# Shaping a nanobody against TetR

The target is the regulatory protein TetR from Alphaproteobacteria: MKDLNRRRLTREETREQTRQRLIESARQQVAARGFNAASMRDIAEAAGYSQGAFYSNFESKEALLLEVLKLHKLEESERVASIIDAAGDDIEAALDGLDAWAEKLSESPEHALISAELQLHAVRNPEFGKAYWAIMAEQRALYAQLAKRLFDLSKTPPPVALEDLAGGLMALERSMTLDRAISPGSMLSMVPVLLRALLDNQERSRA

The starting nanobody, numbered sequentially along its chain, is: QVQLQESGGGLVQAGGSLRLSCAASGNIYLINGLGWYRQAPGKEREFVAAIFGDIETHYADSVKGRFTISRDNAKNTVYLQMNSLKPEDTAVYYCASPVGKYWGQGTQVTVSS

Predicted starting complex, target first:
């Protein structure tokens, strides 16, 4: 329902609104039906647009879905950053907030379904795979930066390169979320458990 | 590119209230969460509050119960309602994305005793 007091949109603002609606429709269609079954026509029609409007905004379904992935990963990292920021120097508060976030994240499988579908497509399609990997590398770097803050606060050296740790934890979270989608009420996310174990290891706090 | 513009700062007596606004423009789909940071003279910048979507909020302990962050998606604007203000709340308040990629220019809040 439109807000009658809303000012008229510029042409650029209208294109941005259309892009956002297509992105949301693609998210829903791919999560529900998978990559191959979600056609560009179905995505456009579900958003209330023609297939022509789709092509005016995106070169391909792959381009649209890379944007979906990028936005999802940014959203995740922004929330994690905010949780750590809100905790300040209180590492236990940061870990408690991450526990709550991991539980919430594992209850909504949409992000994991999309990521898994795009990962499989990336394995089978090298050009798409390059773009997919670039997005994931940026995400790993952001999480590595956030993890560095936790290890600095605990004065514990990380056991491996932080990008590798971040990548491993991201993969674990996705897999466990998919397991919970298969069997609701199954086990909790192990990411906070593993982080706590690594941050408590006094043997690694030497120079 | 995203532009963030703060407004609503000013001078207020202790115990008073102010409401800050942060209007976002440009490629706003590049931001999902928006938040407030503050920097007092001679001190490091500190987190105040952030909002994701319409309902998920995070607050620094020093402001819980006194400050409320909210969002008007139709206006692409985030608000910080500041109640029971203390002299310690005196700072330049910045609107920013939580990963720190986009920042506003800041708005001064001064709380007199």
């Amino acid at each position: 329902m439109k807000d009658l007091n809303r000012r008229r949109l510029t042409r650029e603002e209208t294109r941005e609104q259309t892009r956002q609606r297509l992105i949301e429709s693609a998210r829903q269609q791919v999560a529900a039906r998978g990559f191959n079954a979600a056609s560009m026509r179905d995505i456009a029609e579900a958003a209330g647009y023609s297939q022509g409007a789709f092509y005016s905004n995106f070169e391909s379904k792959e381009a649209l879905l890379l944007e979906v992935l990028k936005l999802h990963k940014l959203e995740e990292s922004e929330r994690v950053a905010s949780i750590i920021d809100a905790a300040g120097d209180d590492i236990e508060a940061a870990l408690d907030g991450l526990d709550a976030w991991a539980e919430k994240l594992s209850e909504s499988p949409e992000h994991a379904l999309i990521s898994a579908e795009l990962q499989l497509h990336a394995v089978r399609n090298p050009e798409f795979g390059k773009a997919y990997w670039a997005i994931m590398a940026e995400q790993r770097a952001l999480y590595a930066q956030l993890a560095k803050r936790l290890f600095d606060l605990s004065k514990t050296p990380p056991p491996v390169a932080l990008e590798d740790l971040a990548g491993g934890l991201m993969a674990l979270e996705r897999s466990m979320t998919l397991d919970r989608a298969i069997s609701p009420g199954s086990m909790l996310s192990m990411v906070p458990v593993l982080l706590r174990a690594l941050l408590d290891n006094q043997e690694r706090s030497r120079a | 590119q995203v532009q963030l513009q703060e407004s609503g700062g000013g001078l207020v007596q202790a115990g008073g209230s102010l409401r800050l606004s942060c209007a976002a423009s440009g490629n706003i789909y590049l931001i999902n969460g928006l938040g407030w940071y503050r920097q007092a003279p001679g001190k490091e910048r500190e987190f105040v509050a952030a909002i994701f979507g319409d309902i998920e909020t995070h607050y620094a302990d020093s402001v819980k119960g006194r400050f409320t962050i909210s969002r008007d998606n139709a206006k692409n604007t985030v608000y910080l309602q500041m109640n029971s203000l203390k002299p310690e709340d005196t700072a330049v308040y910045y609107c920013a994305s939580p990963v720190g990629k986009y920042w506003g220019q800041g708005t001064q809040v001064t709380v007199s005793s």

All structures and outcomes here are computed predictions, untested by experiment.

## Mutant 1

Does N27L+Y59R+P98S+V99S move predicted binding up, down, or not at all?

Down. The starting design's CDR3 residues P98 and V99 rest against the target's E78, with V99 also reaching S77, while N27 and Y59 only graze TetR. Two small, polar serines may give up useful packing, but the mutant has no reliable pose to confirm this. The starting sequence remains the working design.

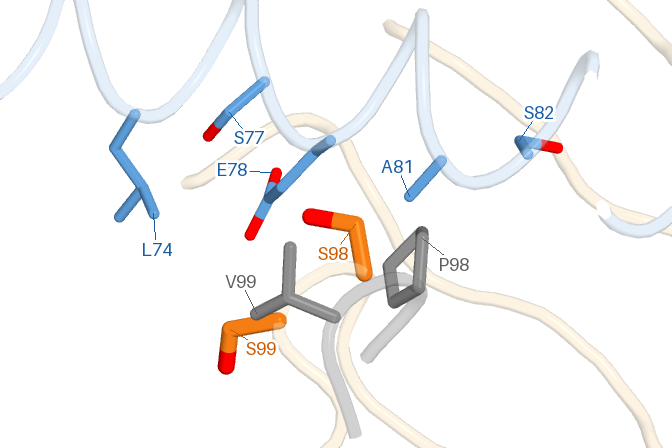
P98S+V99S, overlaid on the earlier pose near target S77 and E78, with old side chains gray, new ones orange and target residues blue. These views use one predicted model apiece and draw its polar contacts as dashes; the discussion ignores those that don't recur across predictions.

## Mutant 2

Would L30S be preferred over the working design for engaging TetR?

No, the working design is predicted to bind better. L30, in CDR1, only brushes the target's L74. Serine removes that hydrophobic touch, and the model finds no convincing placement for the mutant. So faint a contact does not readily explain the loss.

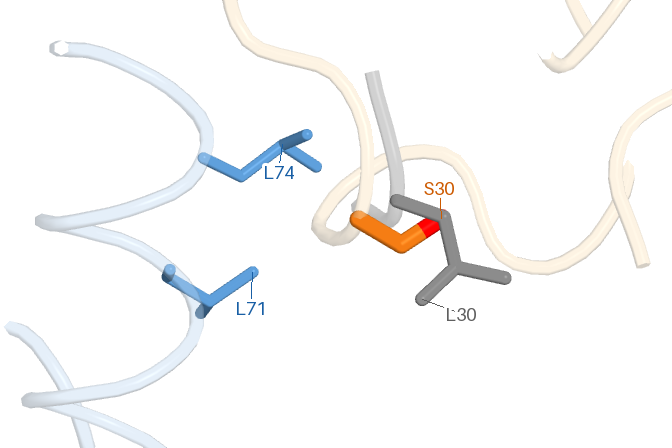
L30S beside target L71 and L74.

## Mutant 3

Is L30W+F52N+P98I worse at binding than the working design?

Yes, it is predicted to be worse. The binder's F52, in CDR2, lies across E78, R79 and S82 of a target helix, and asparagine lacks its broad ring. The other swaps add bulk where the binder meets target L74 and E78. With the pose uncertain, any of the three could be responsible.

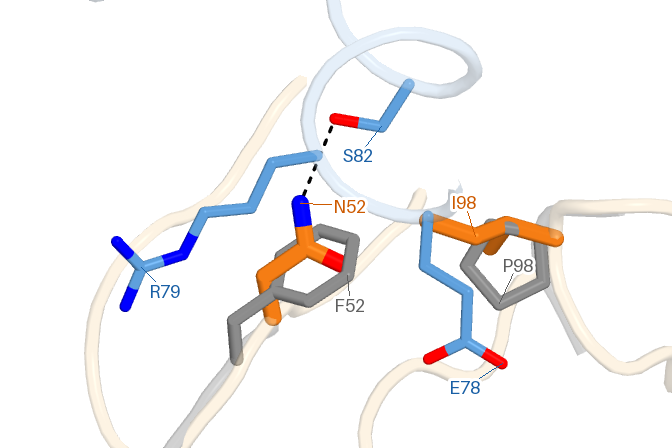
F52N+P98I near target E78, R79 and S82.

## Mutant 4

Up, down, or flat: what does F52M do to predicted binding?

Down. Methionine keeps binder position 52 hydrophobic but replaces a flat ring with a flexible chain, and no dependable pose emerges. Hydrophobicity alone seems insufficient against the target's E78, R79 and S82.

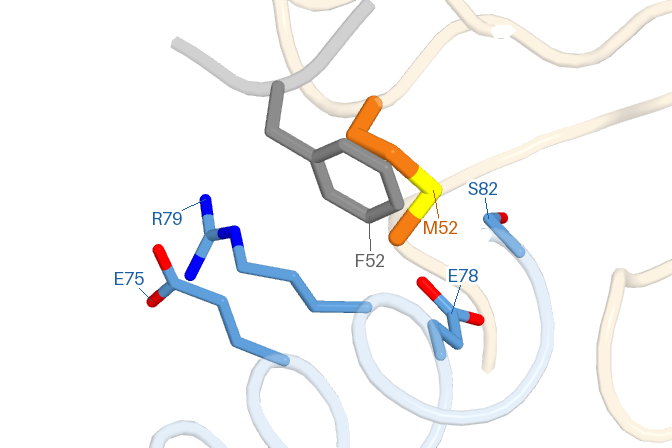
F52M among target E75, E78, R79 and S82.

## Mutant 5

Would F52H be favored over the working design?

Yes, it is predicted to bind far better. Histidine keeps the packing on target E78, R79 and S82 and adds a hydrogen bond to S82. A ring that is both flat and polar probably suits this polar stretch of helix.

Other contacts shift too. The binder's Y29 gains packing and a hydrogen bond with target E67, while its H58 loses a hydrogen bond to S82 and its E56 loses a salt bridge to K104. This mutant becomes the working design.

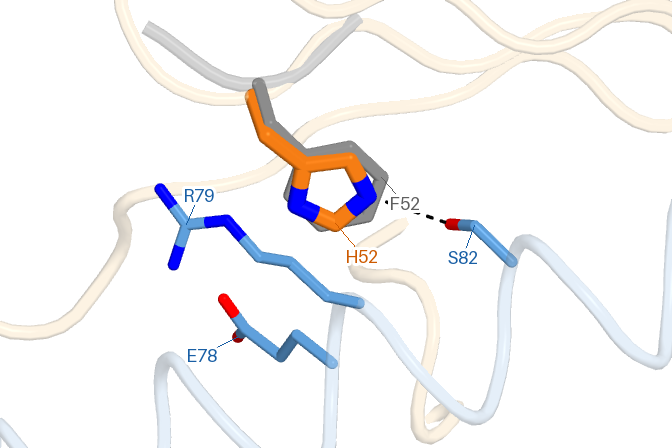
F52H against target E78, R79 and S82.

## Mutant 6

Does G33N+Y59I+V99T bind less well than the working design?

Yes, far less well in the prediction. The backbone hydrogen bond from CDR1's G33 to target E78 disappears, and N33 instead packs on E78 and bonds to E75. T99 keeps valine's packing and adds hydrogen bonds to E78, while I59 has no lasting contact. The binder's Y29 also loses its hold on target R19 and E67. The new hydrogen bonds apparently do not make up for what is lost.

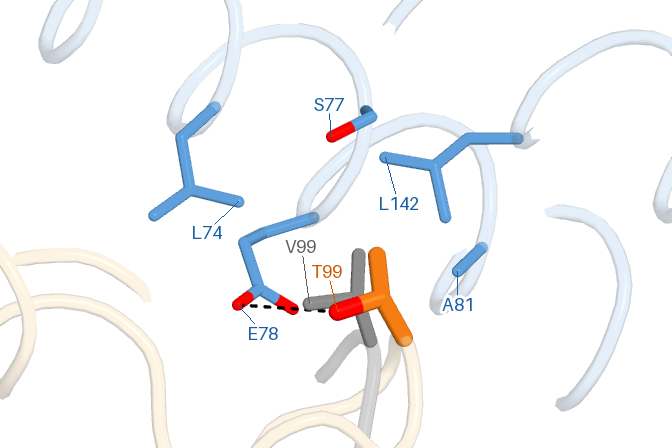
V99T near target S77, E78 and L142.

## Mutant 7

Which way does L30E+H52F+S97R send predicted binding: up, down, or neither?

Far down. Restoring phenylalanine at binder position 52 removes the group that bonds to target S82. E30 puts a charge where leucine skims target E67, L71 and L74, and R97 brings bulk near E78. No trustworthy pose results, though the reversal at 52 fits the earlier advantage of histidine.

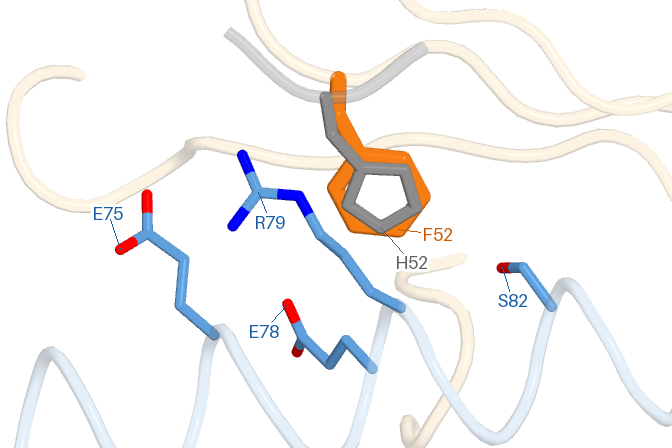
H52F beside target E78, R79 and S82.

## Mutant 8

Would L30S+I31V+V99L be chosen over the working design?

Yes, it is predicted to bind better. In CDR3, L99 keeps valine's packing on target S77 and E78 and extends to L142, a natural hydrophobic partner. S30 and V31 only graze L74 and E78, respectively, and the binder's Y29 loses contacts with target R19, I23 and E67.

Leucine's longer reach is a plausible cause, though it is not tested alone. L30S fares worse by itself in mutant 2, so its effect may depend on its companions. All three swaps enter the working design.

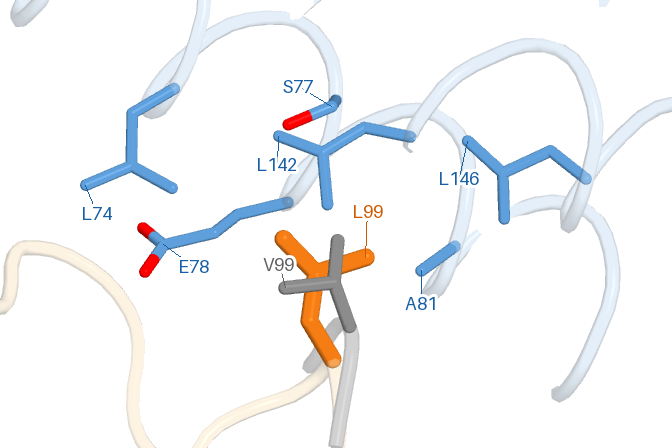
V99L among target S77, E78, L142 and L146.

## Mutant 9

Is Y29Q+N32R+A50Y+Y59L a poorer binder than the working design?

Yes, it is predicted to be far poorer. The swaps replace two CDR1 residues that pack on TetR, Y29 on Q20 and N32 on E75. In CDR2, Y50 puts a large ring where alanine just meets target S82, and L59 alters a marginal contact with A86. Lost packing or crowding could be at work, but the pose is too uncertain to tell.

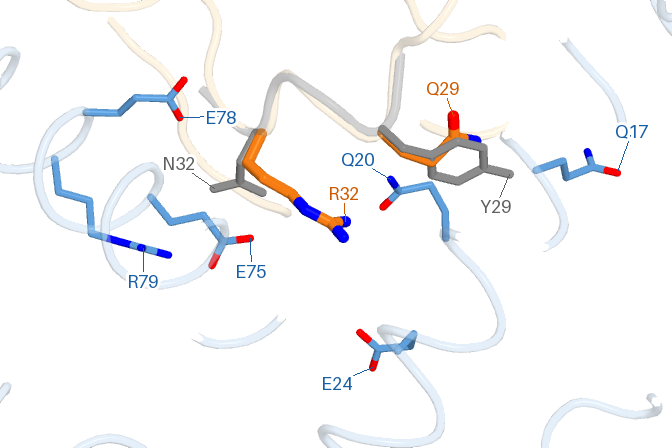
Y29Q+N32R, overlaid on the earlier pose near target Q20 and E75.

## Mutant 10

Does predicted binding rise, fall, or hold with N27R+Y29R+Y59W?

It falls sharply. In the working design, N27 and Y29 lie against the target's E16 and Q20, and Y59 is peripheral. Arginines might seem well matched to the acidic E16, yet the model cannot settle on a pose. Opposite charge nearby does not guarantee a fit.

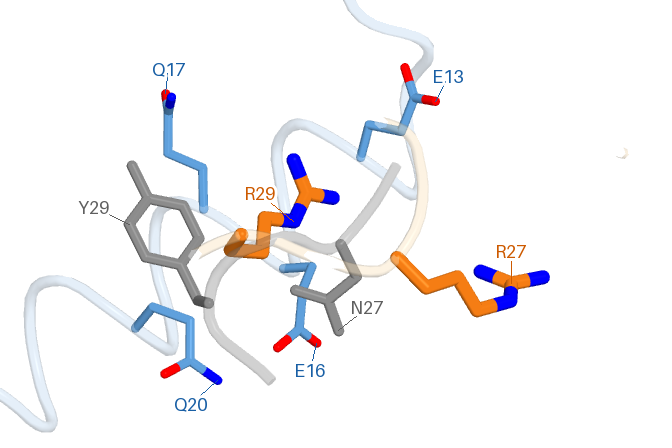
N27R+Y29R, overlaid on the earlier pose near target E13, E16 and Q20.

## Mutant 11

Would N27L+Y29Q+E56D+P98I be preferred for engaging TetR?

No, the working design is predicted to bind far better. L27 drops asparagine's contact with target E16, and Q29 trades tyrosine's packing on Q20 for faint touches on E16 and L71. In CDR2, the shorter D56 keeps the salt bridge to target R79 but no longer packs against it. I98 still rests on E78, so the visible losses lie mainly in CDR1 and CDR2 packing.

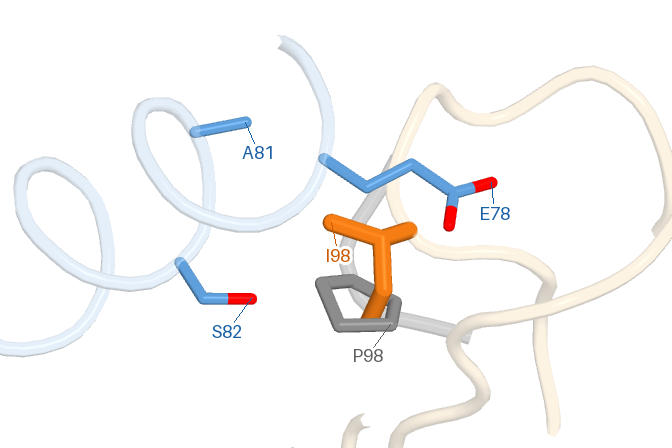
P98I near target E78, A81 and S82.

## Mutant 12

Is I55L+H58Y+P98A+G100K worse at binding than the working design?

No, it is predicted to be better. Where H58 packs only on target S82, the larger Y58 spreads across R79, S82, I83 and A86. In CDR3, K100 forms a salt bridge with target D85 that glycine cannot, although it sits near the like-charged R149. A98 still packs on E78, and L55, like isoleucine, stays clear of TetR.

Elsewhere, the binder's D54 gains salt bridges to target R79 and K104 as E56 lets go of R79, and N32 gains a backbone hydrogen bond to E78. Wider packing and charge pairing may both contribute. All four swaps join the working design.

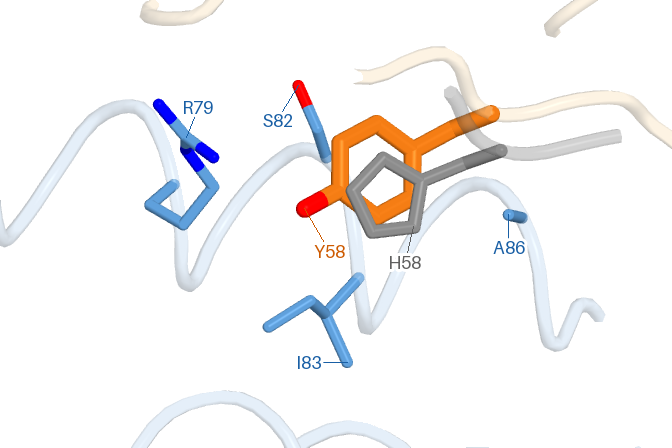
H58Y across target R79, S82, I83 and A86.

## Mutant 13

Up, down, or flat: how does G33Y+Y58T+K100E affect predicted binding?

Down, by a wide margin. Y33 adds bulk where the binder's backbone meets target E78, T58 gives up tyrosine's broad surface, and E100 puts a negative charge where lysine pairs with the target's acidic D85. Each could hurt, and without a credible pose they cannot be told apart.

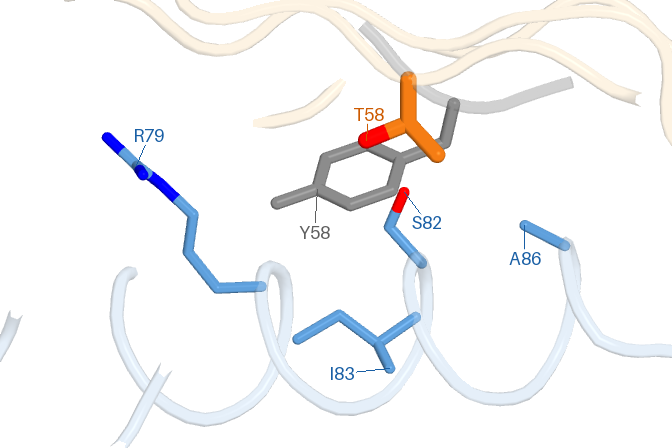
Y58T near target R79, S82, I83 and A86.

## Mutant 14

Would G26P+N27A+D54G+Y59K be favored over the working design?

No, the model expects the working design to bind better. G54 forfeits aspartate's salt bridges to target R79 and K104, while A27 and K59 remain marginal. CDR1's contacts also rearrange. P26 packs on target E12 and E13, S30 engages E16 and Q20, and V31 meets L71, but Y29 and N32 lose their packing. The gains seem not to cover these losses.

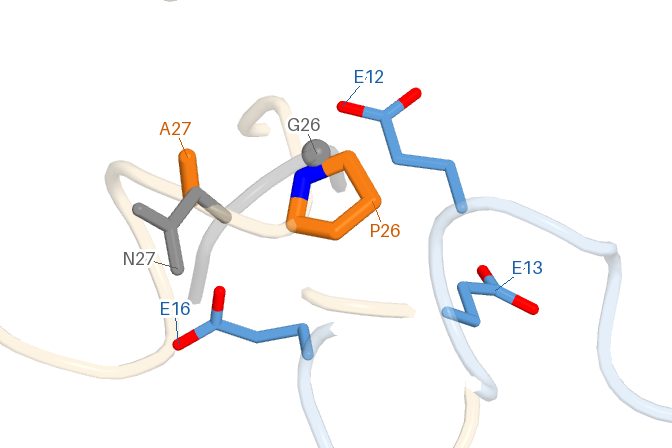
G26P+N27A beside target E12, E13 and E16.

## Mutant 15

Does G33P+D54N+Y58G+L99F bind worse than the working design?

Yes, far worse by prediction. P33 lacks the backbone NH that glycine can offer target E78, N54 loses the charge that pairs with R79 and K104, and G58 has no side chain to pack. F99 may also be too bulky beside target S77 and E78. No reliable pose is found, so these reasons remain inferences.

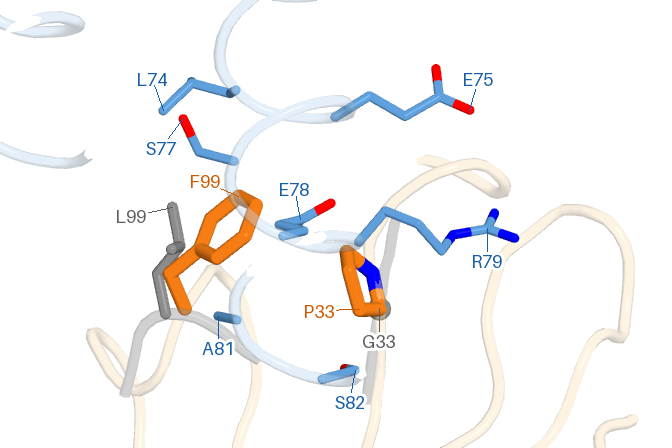
G33P+L99F, overlaid on the earlier pose near target E75, S77 and E78.

## What does TetR want from a binder?

The best design is mutant 12, which carries L30S+I31V+F52H+I55L+H58Y+P98A+V99L+G100K and is predicted, with a confidently modelled interface, to bind far better than the start: QVQLQESGGGLVQAGGSLRLSCAASGNIYSVNGLGWYRQAPGKEREFVAAIHGDLETYYADSVKGRFTISRDNAKNTVYLQMNSLKPEDTAVYYCASALKKYWGQGTQVTVSS

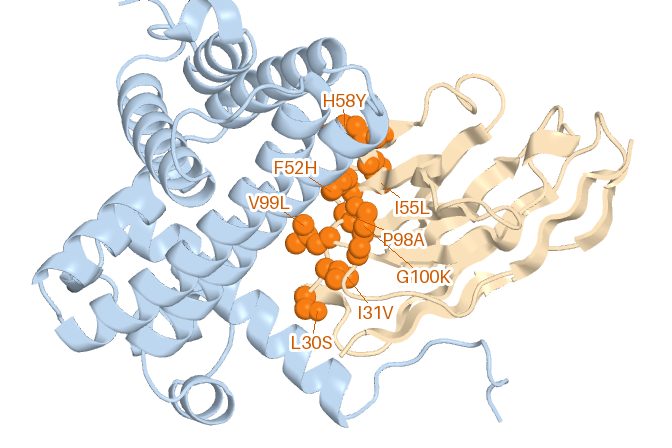
The final complex, with TetR pale blue, the nanobody pale orange and side chains that differ from the start as orange spheres.

The predictions favor a binder that covers the target helix from E75 to A86. The clearest preference is histidine at binder position 52, which packs on target E78 and R79 and hydrogen-bonds to S82. It outperforms phenylalanine, which in turn outperforms methionine.

Support for the rest comes from combined swaps and modelled contacts. The binder does well with a broad tyrosine at 58, and with alanine at 98 and leucine at 99 against target E78. Acidic residues at 54 and 56 suit the target's R79 and K104, and lysine at 100 suits its D85, also contacted by framework Y37 and F47. In CDR1, Y29 packs on target E16 and Q20, while N32 and G33 bond to E78 through their backbones.

The predictions discourage replacing the binder's G33 or Y29, shrinking Y58, or removing the charge of D54, although each of these is tried only alongside other swaps. Added hydrogen bonds or charges appear to help only when the existing fit along the helix is largely preserved.